# A nanobody against a YqcC-like domain

The starting design was a nanobody (VHH) that set all three CDR loops against a YqcC-like domain-containing protein from Gammaproteobacteria. Every verdict on binding here, like every structure, came from prediction rather than measurement.

Target sequence: MVAVLISQPVPTMTSPQNSQALAQAADCVLAVEQAMRDGGLWHTDVPTPAAMASRTPFCADTLAFTEWLQFIFVPRMRELIETGGPLPSASGIAVMAEAKLTGNSSAENLVIEVLAAFDRLVEREAG

Starting nanobody: QVQLVESGGGLVQAGDSLRLSCAASGRTSKILAMAWFRQAPGKEREFVAAIFMLFDGPYYADSVRGRFTISKDNAKNTVNLRMNSLKSEDTAIYYCAAATHFVDEPVEDESNYDYWGQGTQVTVSS

Backbone model:
């Protein structure tokens, strides 16, 4: 009887903290999308490639901040999370959201709160 | 608080290459973007290049486009400026700058940047 020899390469594993952080980031991204959809902030029209290539930070000269969230932040973060990171070492996006989302609706306030949690997550993982 | 320290400056000849580095320390998780500015003798400080921490989107002044490359090294919280094909008009003090917030201004506007390094001299002899 020949014993089956299992030869396996050393597995490459995401650390528990990295997996936890990516899951928390995914929750934040989902919460931003959900808050925007529920609050009527989710857009139906896709911006032009030129608008999304603006030289102004957050495409402020060509996009509403909610367009930037929907068409740049959400998909870029989703791709980053799906590929296993790493999370950004810096963000500061909640400060930008507070400056741009001035309508004081419950949806805007929730988006700001979720982005503040995202910034705290990024700061915690960078430290 | 964020502290920025530039390095890599020096005296080179026209046509040479040089690499500047900017190391960020302190509360670096708040940084949205980092940039290089420069100031030649007797001139106003001008934008050179910028990069966003969340998403790459390098931006260059027209005078350096194609010759300079900005890049980031997230593992070290370091932003680099590789300067190729240097000219005498590139002689300046080069400043690293960091933005922890933006207003509705283009990336090249100095008012976006709330932390600044001490500067590093680059001298290009002909």
């Amino acid at each position: 009887m020949v014993a089956v020899l299992i030869s396996q390469p050393v597995p490459t594993m995401t650390s528990p903290q990295n997996s936890q952080a990516l899951a928390q980031a995914a929750d934040c991204v989902l919460a931003v999308e959900q808050a925007m959809r529920d609050g009527g902030l989710w857009h139906t029209d896709v911006p032009t490639p030129a608008a999304m290539a603006s030289r102004t930070p957050f495409c402020a000269d060509t996009l509403a901040f909610t367009e930037w969230l929907q068409f740049i932040f959400v998909p870029r973060m989703r791709e980053l999370i799906e590929t296993g990171g790493p999370l950004p070492s810096a963000s500061g996006i909640a400060v930008m959201a507070e400056a741009k989302l001035t309508g004081n609706s419950s949806a805007e306030n929730l988006v700001i709160e979720v982005l503040a949690a995202f910034d705290r997550l990024v700061e915690r993982e960078a430290g | 608080q964020v502290q920025l320290v530039e390095s890599g400056g020096g005296l080179v000849q026209a046509g040479d290459s040089l690499r500047l580095s900017c190391a960020a320390s302190g509360r670096t998780s708040k940084i949205l973007a980092m940039a290089w500015f420069r100031q030649a003798p007797g001139k106003e400080r001008e934008f050179v290049a910028a990069i966003f921490m969340l998403f790459d989107g390098p931006y260059y002044a027209d005078s350096v486009r194609g010759r300079f490359t900005i890049s980031k090294d997230n593992a070290k919280n370091t932003v680099n400026l590789r300067m190729n094909s240097l000219k005498s008009e590139d002689t300046a003090i080069y400043y690293c700058a960091a933005a922890t917030h933006f207003v509705d201004e283009p990336v090249e506007d100095e008012s976006n940047y709330d932390y600044w390094g001490q500067g590093t001299q680059v001298t290009v002899s002909s």

Residues were numbered sequentially along each chain, not by an antibody scheme. In CDR1, Ser29 formed a backbone hydrogen bond with target Ser91, and Leu32 lay against target Phe58 and Gly92. In CDR2, Phe52, Met53 and Leu54 met target loop residues Pro57, Ala90 and Pro88, respectively, while Phe55 rested on the target's helical Trp68, Phe73 and Arg76. In CDR3, Asp104 and Glu108 formed salt bridges with target Lys100 and Arg55, respectively.

## The Arg55 loop and the CDR1 contacts

The first mutant, Y59H with P106N, was disfavored by the calculation. Binder Tyr59 had hydrogen-bonded to the backbone of target Ser54 and leaned on Arg55, while binder Pro106 grazed the same loop. The shorter histidine may have fallen short, or losing proline may have loosened CDR3, but the mutant could not be placed reliably enough to tell.

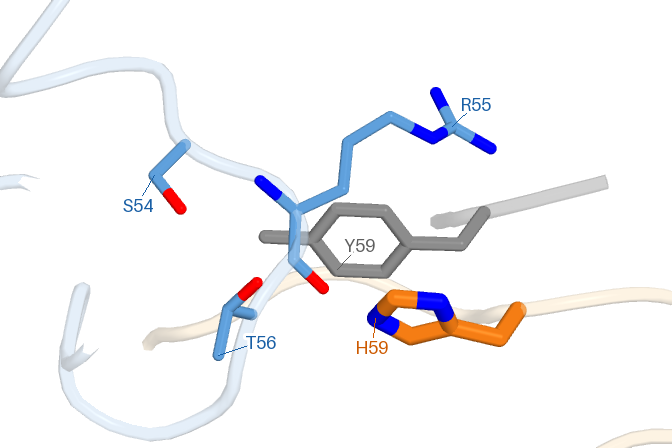
Y59H beside target Ser54, Arg55 and Thr56, with the old side chain gray, the new one orange and target residues blue. In every panel, a dashed line is a polar contact in that particular model; some don't hold up in repeat predictions, and the text doesn't count them.

S29F with N112I left the prediction about level, and the starting design remained the baseline. Binder Phe29 still lay against target Glu123 but lost the backbone bond to Ser91, and Ile112 in CDR3 came into light contact with target Pro57. Binder Phe55 and Phe102 also slipped off target Trp68 and Pro57, respectively, at no evident net cost.

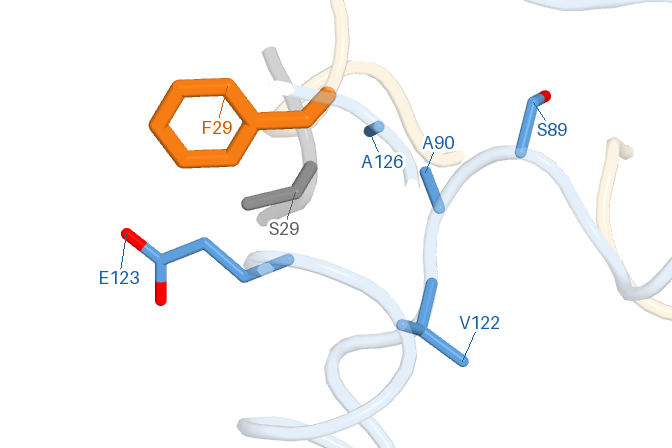
S29F near target Ser89, Ala90, Val122 and Glu123.

L32N alone was strongly disfavored. Binder Leu32 had covered target Phe58 and Gly92, and with asparagine no dependable complex emerged. Since the two side chains are similar in size, the likely problem was a polar amide where the target offered a nonpolar surface.

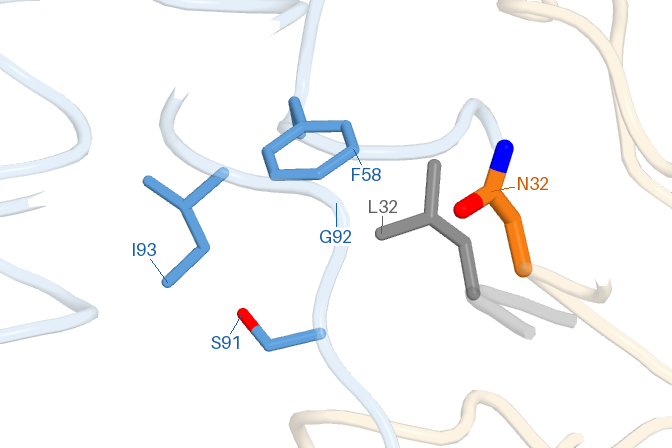
L32N with target Phe58, Ser91, Gly92 and Ile93.

## The CDR2 patch and the acidic stretch of CDR3

The calculation disfavored L54Q with F55L. The original CDR2 pair had spanned target Pro88 and the helical face bearing Trp68, Phe73 and Arg76, whereas the mutant's position was uncertain. Either added polarity or the loss of an aromatic ring could have spoiled this largely hydrophobic contact.

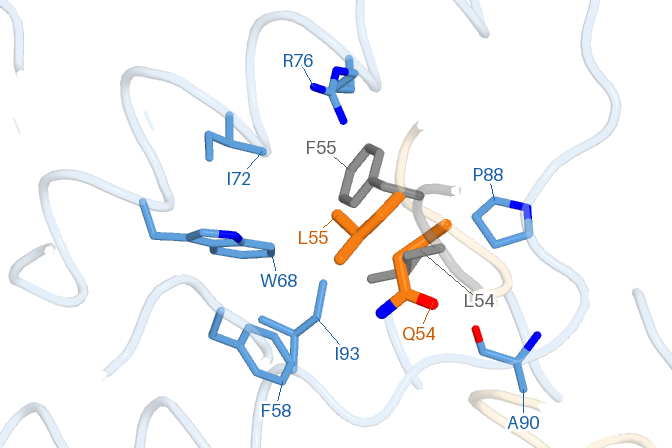
L54Q and F55L among target Phe58, Trp68, Arg76 and Pro88.

T28S with D104Y was also disfavored. Binder Thr28 had only brushed target Ala90, whereas binder Asp104 had paired with target Lys100. The lost charge was the more plausible cause, although the substitutions were not separated and no trustworthy structure resulted.

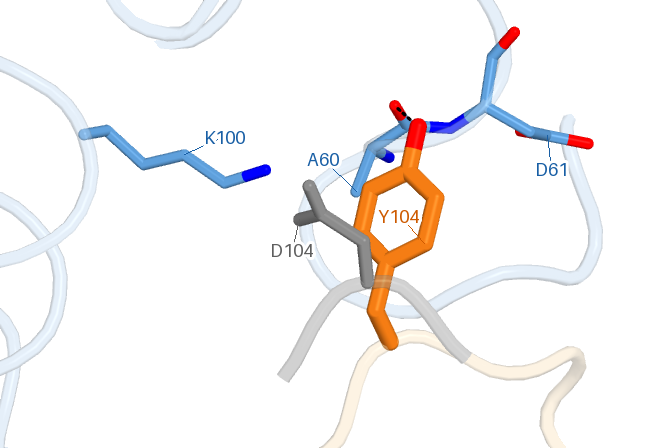
D104Y near target Ala60, Asp61 and Lys100.

Combining L32S, L54N and E105I gave a heavily disfavored mutant with no well-defined placement. Polar side chains replaced the leucines that had met target Phe58, Gly92 and Pro88, while binder Glu105 had merely skimmed target Thr56 and Pro57. The result echoed the earlier polar replacements of these leucines without singling out any substitution.

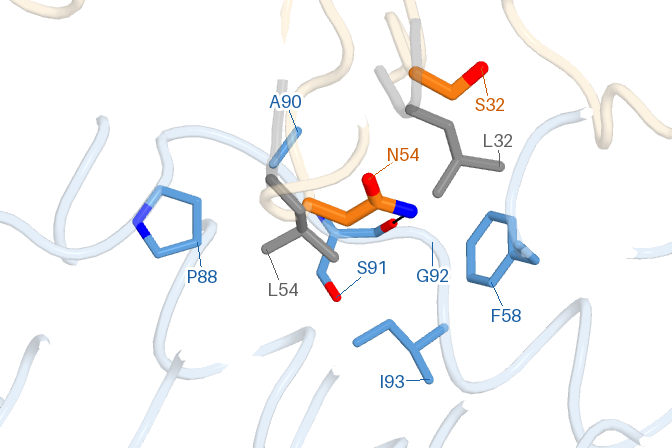
L54N and L32S with target Phe58, Pro88, Ala90 and Gly92.

F52M with E105Q was favored by the calculation, and this mutant became the baseline. Binder Met52 lay on target Pro57 as phenylalanine had, and binder Gln105 stayed at the fringe of target Thr56 and Pro57. A more flexible side chain or the removal of a charge may have helped, but these unchanged contacts did not explain the gain.

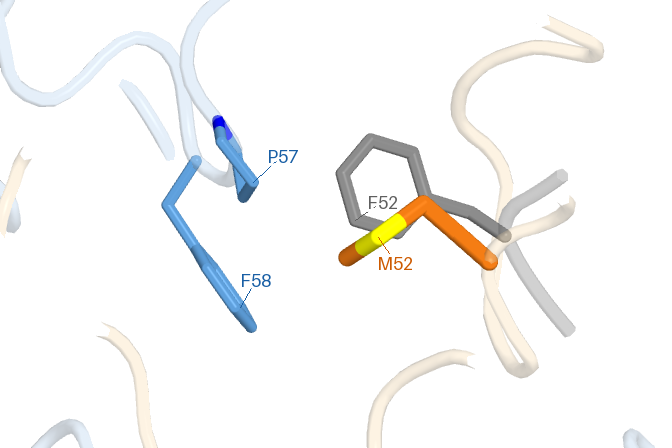
F52M beside target Pro57 and Phe58.

## CDR1 and the surface around Gly92

I31V made no appreciable difference and was not kept. Both side chains at this CDR1 position only grazed the target near Ala90, and a new hydrogen bond from binder Asn74 to target Ser89 brought no clear benefit.

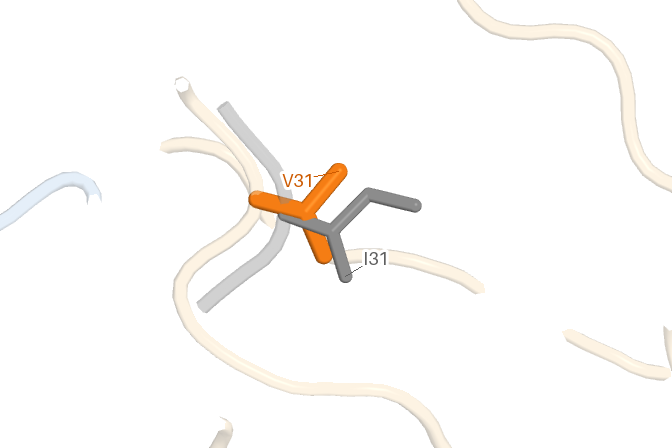
I31V, with no target residue close enough to be drawn.

L32N, now made in the baseline carrying Met52 and Gln105, was again disfavored. The leucine had contacted target Phe58, Gly92 and Met96, whereas asparagine held no lasting contact. Binder Phe102 also left target Pro57, and the salt bridge from binder Asp104 to target Lys100 broke. New contacts from CDR2 to target Phe58 did not compensate, suggesting that the leucine helped seat the wider interface.

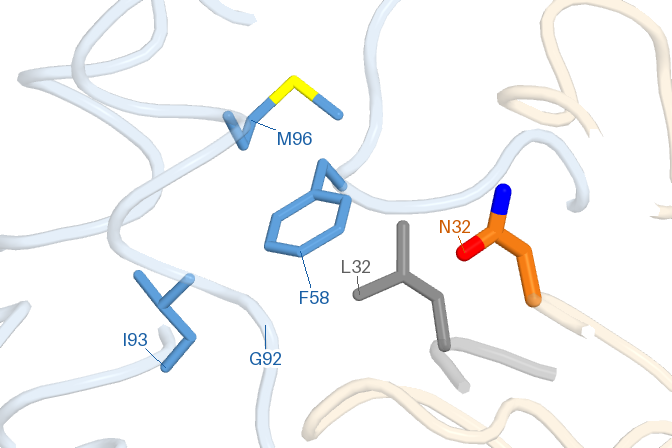
L32N with target Phe58, Gly92, Ile93 and Met96.

The calculation was indifferent to S29T with D56M, so the baseline stood. Binder Thr29 retained a hydroxyl and preserved the hydrogen bond that serine by then made to target Glu123. Binder residue 56 remained in only glancing contact with target Phe58 and Trp68.

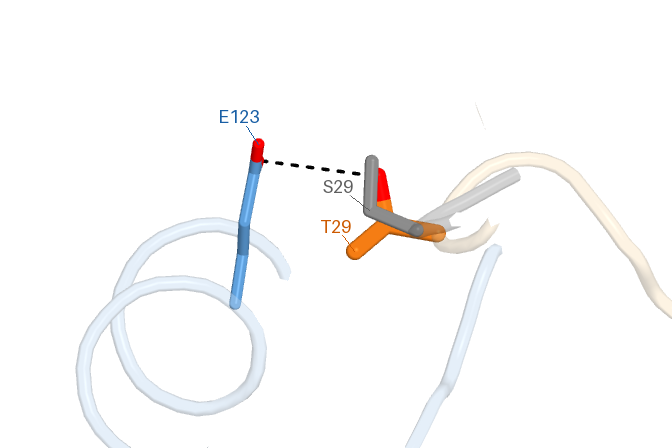
S29T beside target Glu123.

Together, L32I, G57D and F102V were favored, and all three were carried forward. Binder Ile32 kept a hydrophobic contact with target Phe58 and Gly92, though not Met96. Asp57 in CDR2 formed a salt bridge with target Arg76, where glycine had made no stable contact. In CDR3, Val102 met the target's helical Met96 and Ala99, whereas phenylalanine had lain on Pro57 and Phe58, and binder Val103 took over target Pro57. The charge pair and the repacking were both plausible contributors, but neither was isolated.

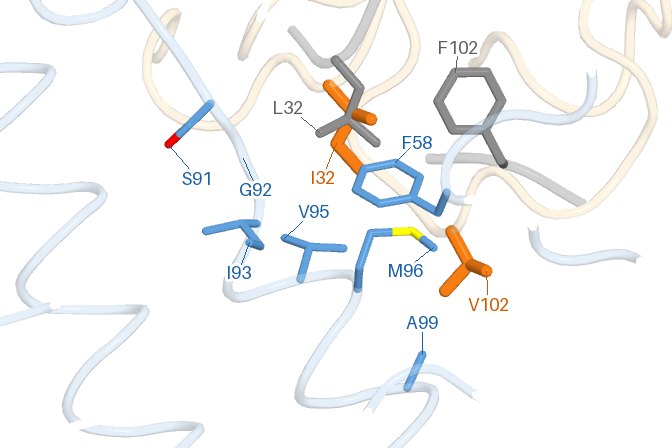
L32I and F102V among target Phe58, Gly92, Met96 and Ala99.

## The aromatic face and Pro57

F55Y with T100Y was disfavored against this baseline. Binder Tyr55 kept the ring contacts with target Phe73, Arg76 and Met77 and added a hydrogen bond to the Phe73 backbone. Binder Tyr100 just reached target Val95, where threonine had made no regular contact. Burying a hydroxyl can cost more than its bond returns, but the contacts left the cause unclear.

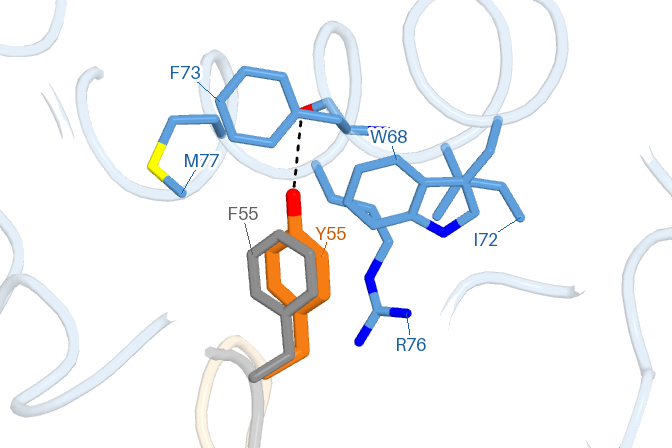
F55Y against target Trp68, Phe73, Arg76 and Met77.

The triple mutant S29M, L54Y and D57Y was disfavored by a wide margin. Binder Met29 lost the hydrogen bond to target Glu123, and binder Tyr57 lost the salt bridge to target Arg76. Binder Leu54 had by now settled among target Trp68, Phe73, Pro88, Ser91 and Phe118. Tyrosine there traded Phe73, Pro88 and Phe118 for target Phe58 and Ile93.

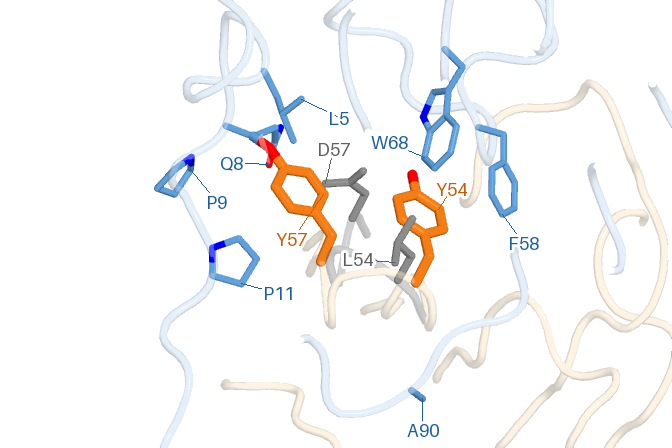
L54Y and D57Y with target residues including Phe58, Trp68 and Ala90.

L54Y by itself was disfavored too, though less severely. Despite a hydrogen bond to the backbone of target Phe58, tyrosine again gave up target Phe73, Pro88 and Phe118, and binder Val103 left target Pro57. The ring was probably too large for the leucine's niche. The comparison suggested that S29M, D57Y or both had added to the previous penalty.

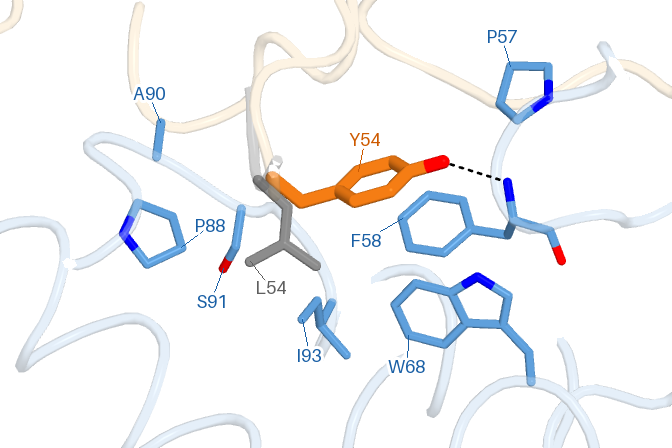
L54Y among target Phe58, Trp68, Pro88 and Ser91.

The calculation favored N112L, which joined the baseline. Asparagine at this CDR3 position had made no persistent contact, whereas leucine rested on target Pro57, presumably a good match for its nonpolar ring. Binder Val102 and Asp104 gained contacts with target Val95 and Ala60, respectively, while binder Met52 left target Phe58 and binder Asn74 left target Ser89. Isoleucine here had earlier only brushed Pro57 without a gain, but it differed in shape and came with S29F in another background.

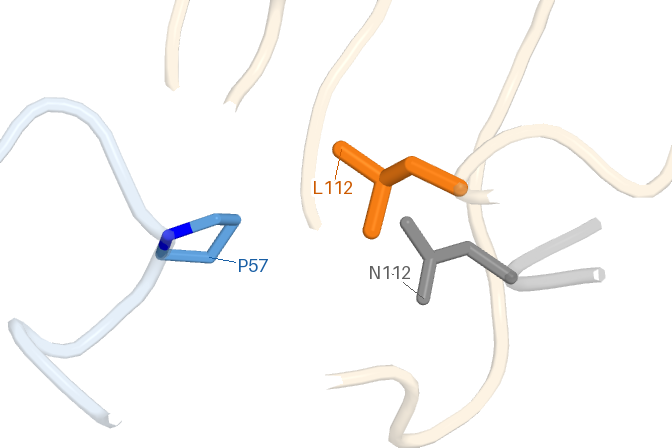
N112L beside target Pro57.

## The interface as a whole

This last mutant was the best overall and was strongly favored over the start, with a confidently predicted interface. It carried L32I, F52M, G57D, F102V, E105Q and N112L.

Final nanobody: QVQLVESGGGLVQAGDSLRLSCAASGRTSKIIAMAWFRQAPGKEREFVAAIMMLFDDPYYADSVRGRFTISKDNAKNTVNLRMNSLKSEDTAIYYCAAATHVVDQPVEDESLYDYWGQGTQVTVSS

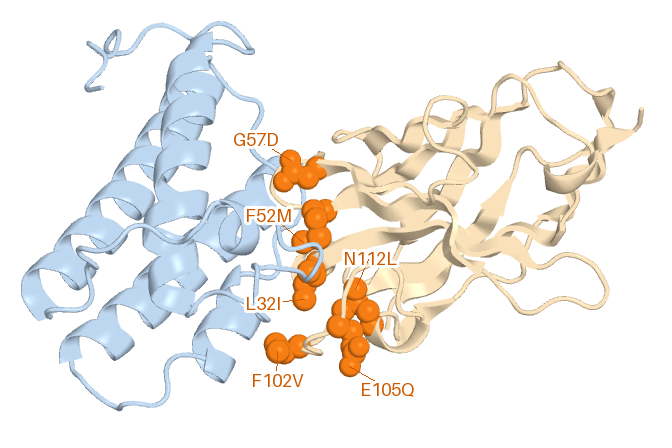
The final complex, with the target pale blue, the binder pale orange and side chains that differ from the start as orange spheres.

The predictions favored a hydrophobic center of well-fitted side chains. This meant leucine or isoleucine at binder position 32 over target Phe58 and Gly92, leucine at 54 among target Trp68, Phe73, Pro88 and Phe118, and phenylalanine at 55 on the adjoining helix. Binder Met52 and Leu112 covered target Pro57, and binder Val102 met the helix around target Met96.

Around this center, the favored design set binder Asp57, Asp104 and Glu108 against target Arg76, Lys100 and Arg55, respectively, and kept a small hydroxyl side chain at position 29 for target Glu123. The clearest things to avoid were a polar residue at binder position 32 and a bulky tyrosine at 54. On the weaker evidence of combined substitutions, the predictions also disfavored polar amides at 54, replacing binder Phe55 or Tyr59, and removing the acids at 57 and 104.